The chemical problem at this site is how to cover exposed aromatic rings while satisfying the charged and polar groups around them. The target, a phage protein from Lactobacillaceae, presents tryptophan, phenylalanine and arginine side chains on its strands, bordered by loops containing asparagine, glycine, proline and tyrosine. The starting design is a helical minibinder of 89 residues. All structures and binding effects described here are computed, and none has been measured.

Target sequence: MSKSEIFKKAWVLAKAGAVRFGGSSKDYFAASLKIVYAIPATFVLDVASSNHKPAWCARITGLDKRYGFKREFVNGGNGHWELADGVYNWGRGSKREYLIVSNGNAHVVYDDDVKLMFA

Starting binder: NKKKGLSDEEIDKLFDALIKVIDAYKKIAKQLGIDEDQLNMLKGLLNEAQDQGDIGFGIYSLETYKENNADKMSKAMIKLIDELIKALQ

At the start, binder helix 2 lies across the target's P54, W56 and F73, with binder E48 forming salt bridges to target R71 and R96. Helix 3 runs along target D64, Y67, F73 and N75, and helix 1 adds a hydrogen bond from K26 to target N51. Mutations are always in the binder, and each round is compared with the parent sequence, meaning the best design so far.

Round 1 makes D37R/Y60D/Y65K, which is expected to reduce affinity sharply. In the parent, D37 rests on target G76, Y60 hydrogen-bonds to target D64 and lies against Y67, and Y65 touches target F73 and hydrogen-bonds to N75. The variant has no reliable docking position. Losing both rings while putting an acid near target D64 is a plausible cause, and the parent stays.

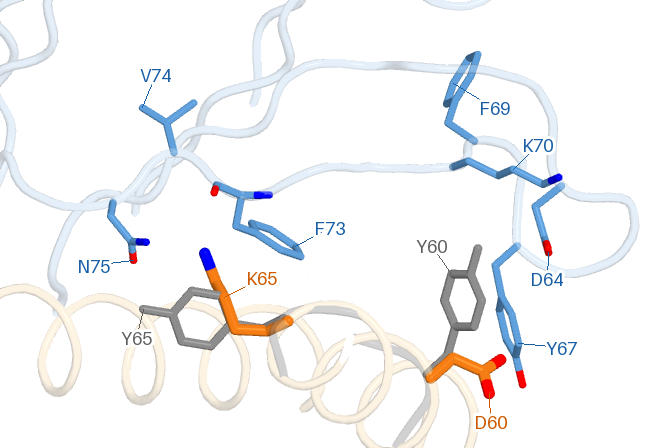
Y60D/Y65K overlaid on the parent's pose near target D64, Y67, F73 and N75, with old side chains gray, new ones orange and target residues blue. Here and below, any dashes link polar atoms that lie close in one sampled model; some don't hold up in repeat predictions, and the text doesn't count them.

Round 2, F57D/K72I, is also expected to reduce affinity greatly. F57 had been lying against target Y67, while the loop residue K72 only grazed target N75. No convincing complex forms. Swapping a ring for a small carboxylate, which is costly to bury, seems the likelier culprit, although the two are not tested separately.

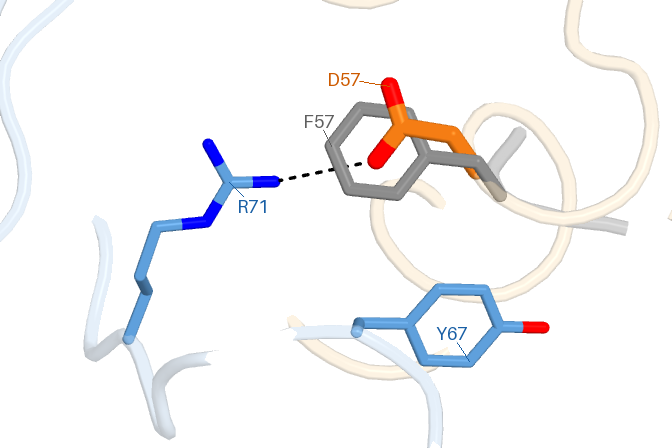
F57D beside target Y67 and R71.

With N40I/Y65F in round 3, the expectation is reduced affinity. I40 keeps the contact with target P54 and also reaches N78. F65 still sits on target F73 but lacks the hydroxyl that bonded to N75, which now pairs with binder Q38. That exchange may be a poor one, or isoleucine may suit the polar loop less well than asparagine.

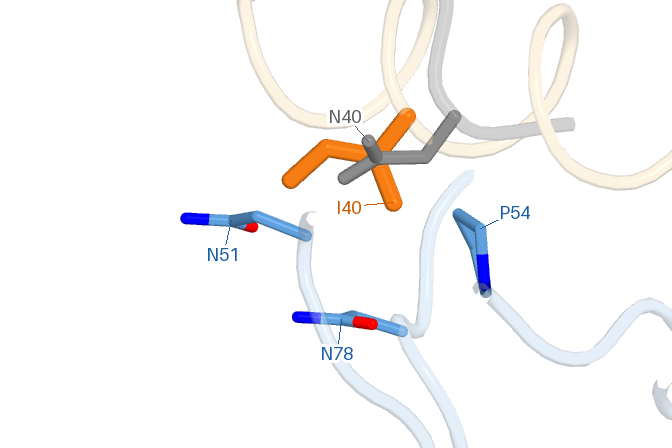
N40I among target N51, P54 and N78.

Round 4 brings M41I/T64D and a large expected reduction in affinity. M41, on helix 2, spans target W56 and F73, and T64 meets F73 from helix 3. The variant cannot be placed with confidence. A shorter, branched residue may miss the rings that flexible methionine reaches, and aspartate puts a charge beside a hydrophobic surface. The starting design is still the parent.

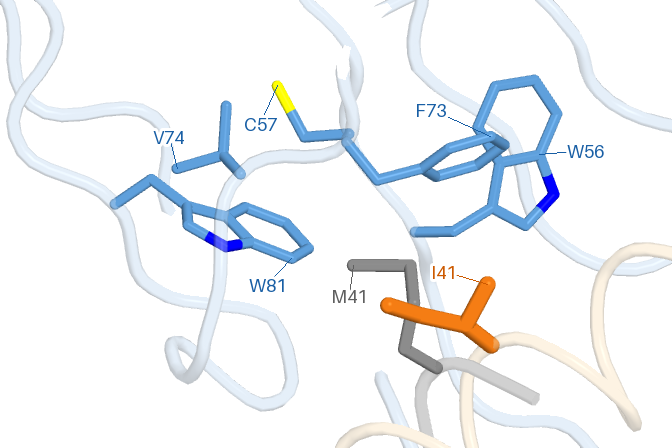
M41I near target W56, F73 and W81.

In round 5, I19F/Q52E is expected to enhance affinity. Position 19, on helix 1, has no lasting contact with the target in either form. Q52 only brushed target R96, whereas E52 forms a salt bridge with it. Adding a charge of the right sign without changing side-chain length is a natural explanation, though F19 could help indirectly. Binder N40, K43 and T64 lose their contacts with target P54, H52 and F73, respectively. Both mutations are carried into the new parent sequence.

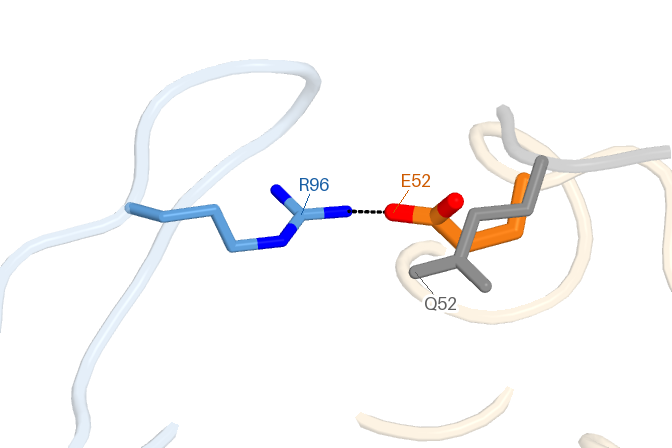
Q52E next to target R96.

Round 6 tries L45Y/E48K, and affinity is expected to be much reduced. Y45 touches target F73 as leucine did, and K48 still lies on target W56. However, the salt bridge from position 48 to target R71 gives way to two positive charges close together, which probably accounts for some of the loss. Binder D37 and Y65 also come away from target G76 and F73.

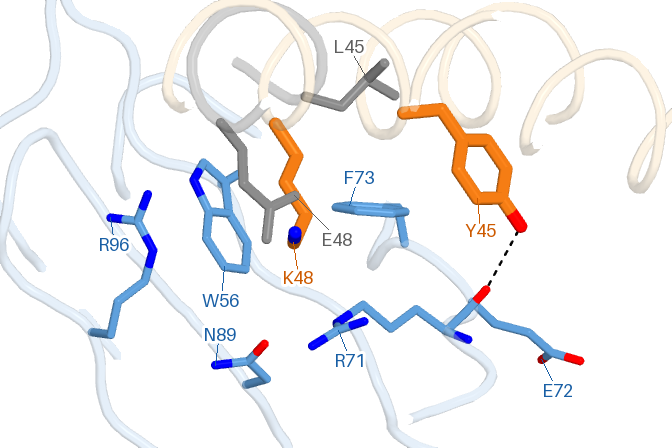
L45Y/E48K facing target W56, R71, F73 and R96.

A steep reduction in affinity is expected for round 7, K26R/D51N/Y65D. In the parent, K26 hydrogen-bonds to target N51, D51 lies against target G93 and S94 and pairs with R96, and Y65 contacts target F73 and N75. The variant has no dependable pose. Neutralizing D51 rules out its salt bridge, and Y65D trades a ring for a charge beside target F73, so either could be responsible.

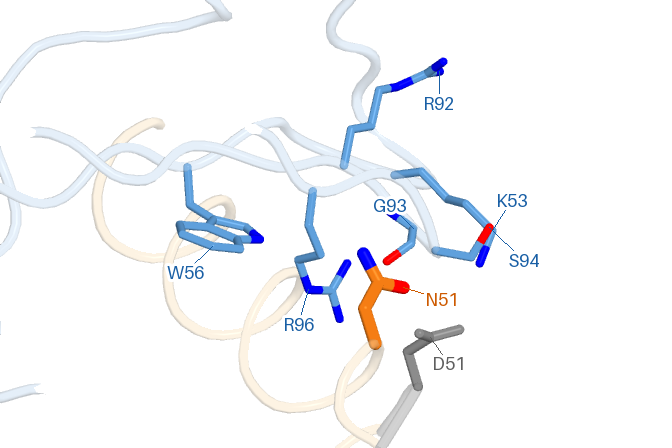
D51N overlaid on the parent's pose near target G93, S94 and R96.

Round 8 combines D37S/E48P/F57H, which is expected to reduce affinity heavily. The original residues touch target G76 and G77 (D37), W56 and R71 (E48), and Y67 (F57), and no trustworthy arrangement replaces these contacts. Proline is particularly suspect, since it removes the acid and, lacking a backbone NH, tends to disrupt a helix.

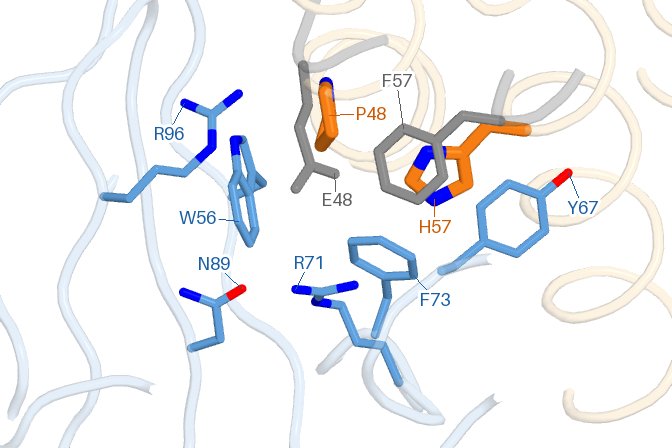
E48P/F57H with target W56, Y67, R71 and R96.

For N47W/Y65L in round 9, the expected reduction in affinity is again large. N47 had been hydrogen-bonding to the backbone of target G93, and Y65 to target N75 while resting on F73. The binder finds no clear placement. Tryptophan may be too bulky beside that loop, and leucine offers neither the ring nor the hydroxyl of tyrosine.

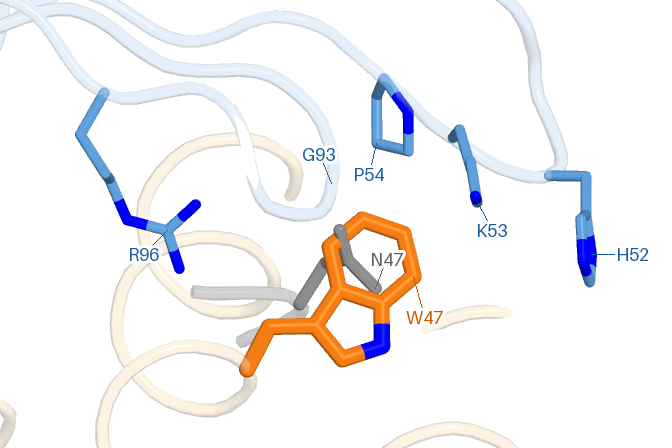
N47W near target H52, K53, P54 and G93.

Round 10, L45F/S61H/N69Q, is expected to reduce affinity. F45 and H61 both keep their predecessors' contact with target F73, and H61 adds a hydrogen bond to target R71. Position 69 stays marginal near target N75. These contacts do not explain the loss, though two larger side chains might crowd F73. The round 5 design remains the parent.

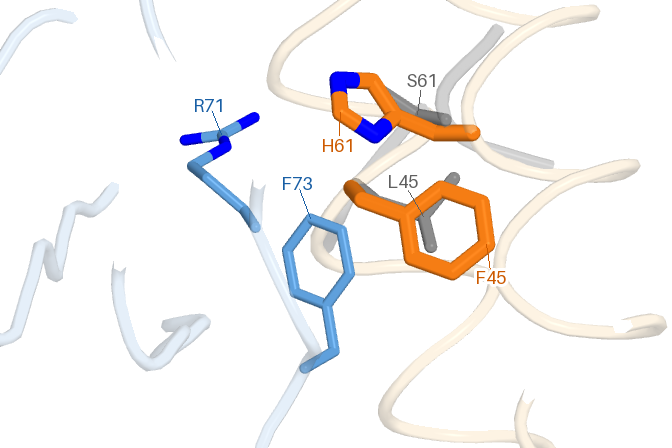
L45F/S61H around target R71 and F73.

Round 11 introduces Q31E/S61T/A87L, and affinity is expected to be greatly enhanced. Only position 61 is steadily at the interface, where threonine sits on target F73 as serine did, with an extra methyl group. Positions 31 and 87, on helices 1 and 4, have no regular target contact before or after. Elsewhere, binder N40 and K43 regain target P54 and H52, L45 reaches target W56, and M41 leaves target F73. A snugger fit or a steadier helical bundle could lie behind this, but no single mutation can take the credit. All three join the parent sequence.

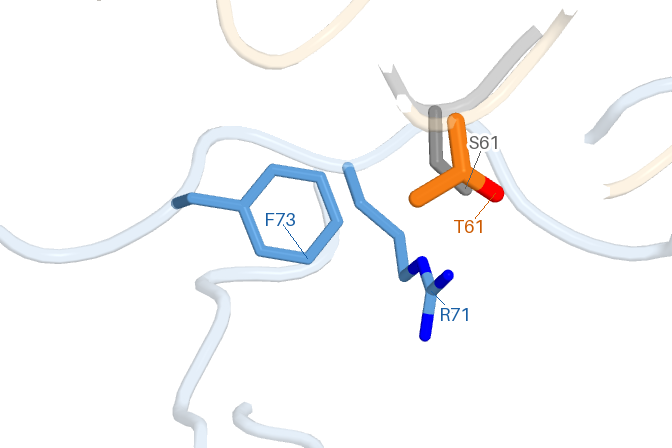
S61T beside target R71 and F73.

Reduced affinity is expected from E48Y/F57R in round 12. Y48 lies against target W56, R71 and F73, but offers R71 a hydrogen bond in place of a salt bridge. R57 keeps contact with target Y67 while bringing its own positive charge near R71. The binder shifts, with M41 moving from target W56 toward F73, V74 and N75, and N40 and K43 losing target P54 and H52. The added packing apparently fails to offset the poorer charge match.

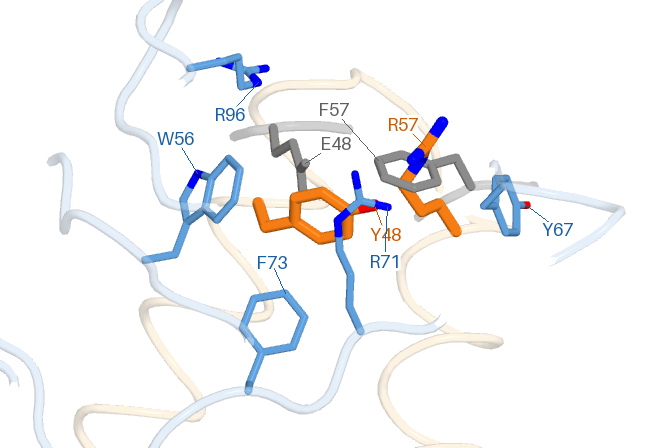
E48Y/F57R with target W56, Y67, R71 and F73.

Round 13 makes K26Q/G56L, which is expected to reduce affinity substantially. Q26 hardly reaches target N51, which hydrogen-bonds to binder N40 instead. L56 only skims target Y67, as glycine did, so its bulk buys nothing visible. Binder K43 loses its contact with target H52, Y60 its packing on target D64, and N69 its hydrogen bond to target N75, suggesting that both edges of the interface loosen.

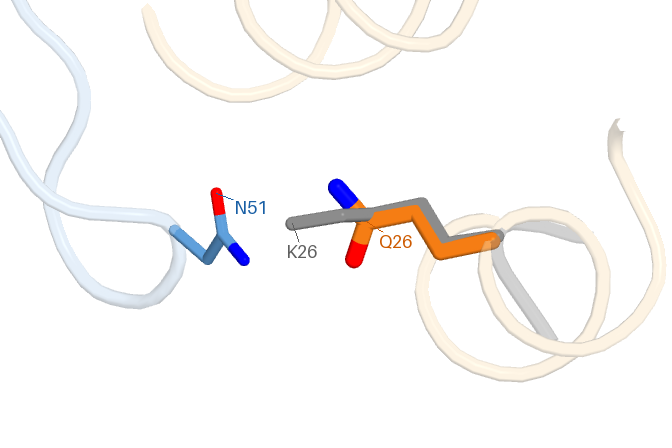
K26Q next to target N51.

In round 14, N40Q/K43R/F57S carries a large expected reduction in affinity. N40 and K43 both rest on target P54 in the parent, and K43 also touches target H52 and hydrogen-bonds to the backbone of N51. No credible pose emerges. The first two mutations are chemically conservative, whereas serine removes the ring that meets target Y67, but the effects cannot be separated.

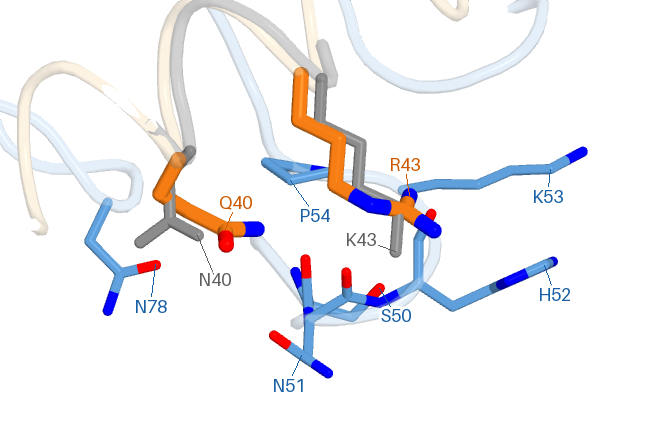
N40Q/K43R overlaid on the parent's pose near target N51, H52 and P54.

Round 15 tests D54V/F57M, and this is expected to reduce affinity severely. D54, in the loop before helix 3, is only at the fringe of target Y67, while F57 lies against it. The variant's placement is uncertain. Methionine is hydrophobic but has no flat aromatic face, and valine may disturb the loop, since aspartate often stabilizes turns and helix starts.

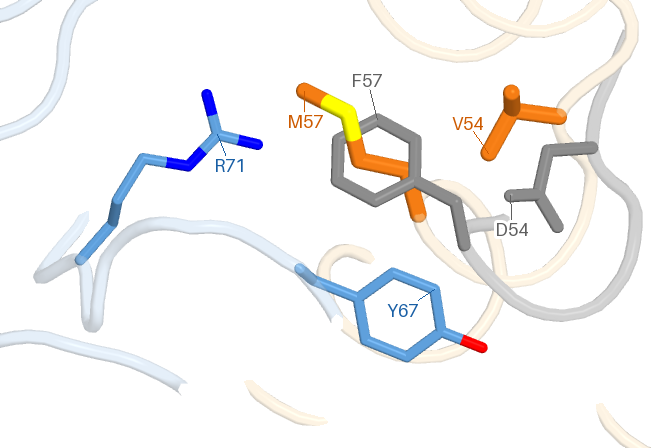
D54V/F57M overlaid on the parent's pose near target Y67 and R71.

Affinity is expected to be much reduced by N40E/F57Y in round 16. E40 still touches target P54, and Y57 keeps target Y67 while gaining a hydrogen bond to R71. The visible losses lie elsewhere: binder L45 leaves target W56, T64 leaves target F73, and N68 loses its bond to the F73 backbone. The new hydrogen bond may come at the cost of central packing, though the charge on E40 could also matter.

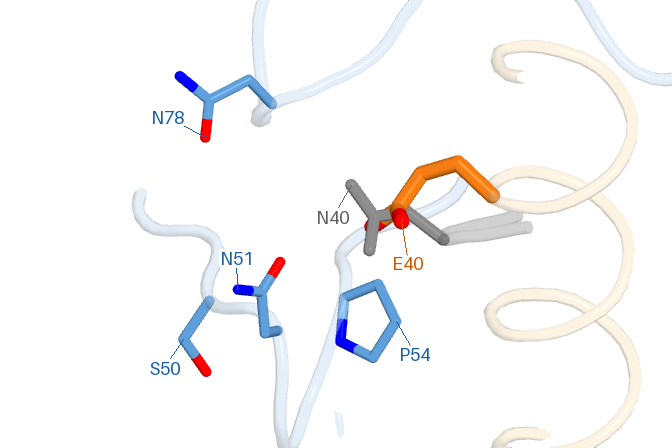
N40E among target S50, N51, P54 and N78.

Round 17, L45V/N47A/D54L, is expected to reduce affinity by a wide margin. L45 spans target W56 and F73, but the shorter valine reaches only F73. Position 47, formerly just brushing target K53 and G93, now settles on P54 and W56, while position 54 loses its faint contact with target Y67. The binder moves, and M41 slips from target W56 to F73 as N40 and K43 lose target P54 and H52. Trimming helix 2 plausibly lets it slide into a poorer position.

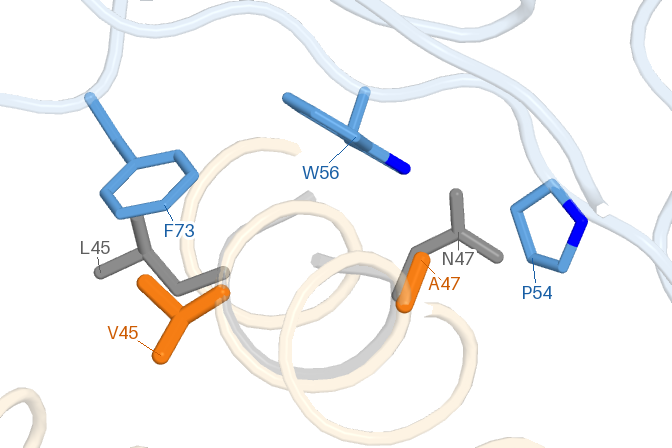
L45V/N47A near target P54, W56 and F73, with the parent binder overlaid on the new pose.

The best design overall is the one from round 11, carrying I19F/Q31E/Q52E/S61T/A87L. It is expected to have greatly enhanced affinity over the start, and its interface is predicted with confidence.

Final binder: NKKKGLSDEEIDKLFDALFKVIDAYKKIAKELGIDEDQLNMLKGLLNEAQDEGDIGFGIYTLETYKENNADKMSKAMIKLIDELIKLLQ

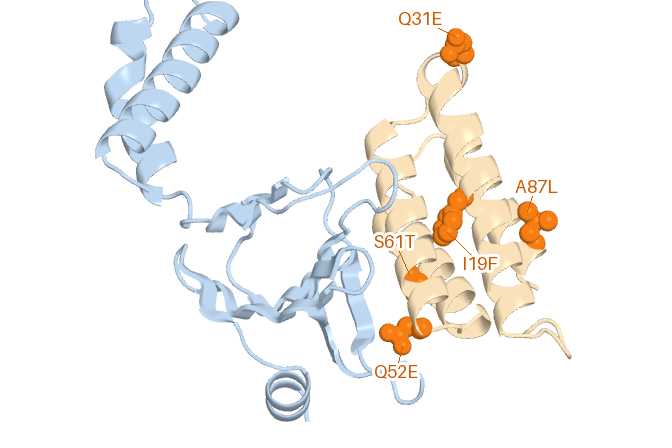
The final complex, with the target pale blue, the binder pale orange and side chains that differ from the start as orange spheres.

For this target, the predictions favor flexible aliphatic side chains over the central rings, with binder M41 on target W56 and L45 spanning W56 and F73. Binder T61, T64 and Y65 surround target F73 from helix 3. The arginines are best met by acids: binder E48 for target R71, and D51 and E52 for target R96. At one edge, binder F57 and Y60 supply aromatic surfaces for target Y67, with the Y60 hydroxyl bonding to target D64. Binder K26, N40 and K43 engage the target loop from N51 to P54, while the amides of N68 and N69 bond to the target's F73 backbone and N75.

The predictions disfavor positive charge near target R71, acids beside target F73, proline within helix 2, and either larger or smaller residues at binder position 45. Every variant that replaces binder E48, F57 or Y65 fares worse, even when it gains a hydrogen bond. Because mutations always come in groups, these preferences remain inferences, and changes away from the interface may share in the predicted gains.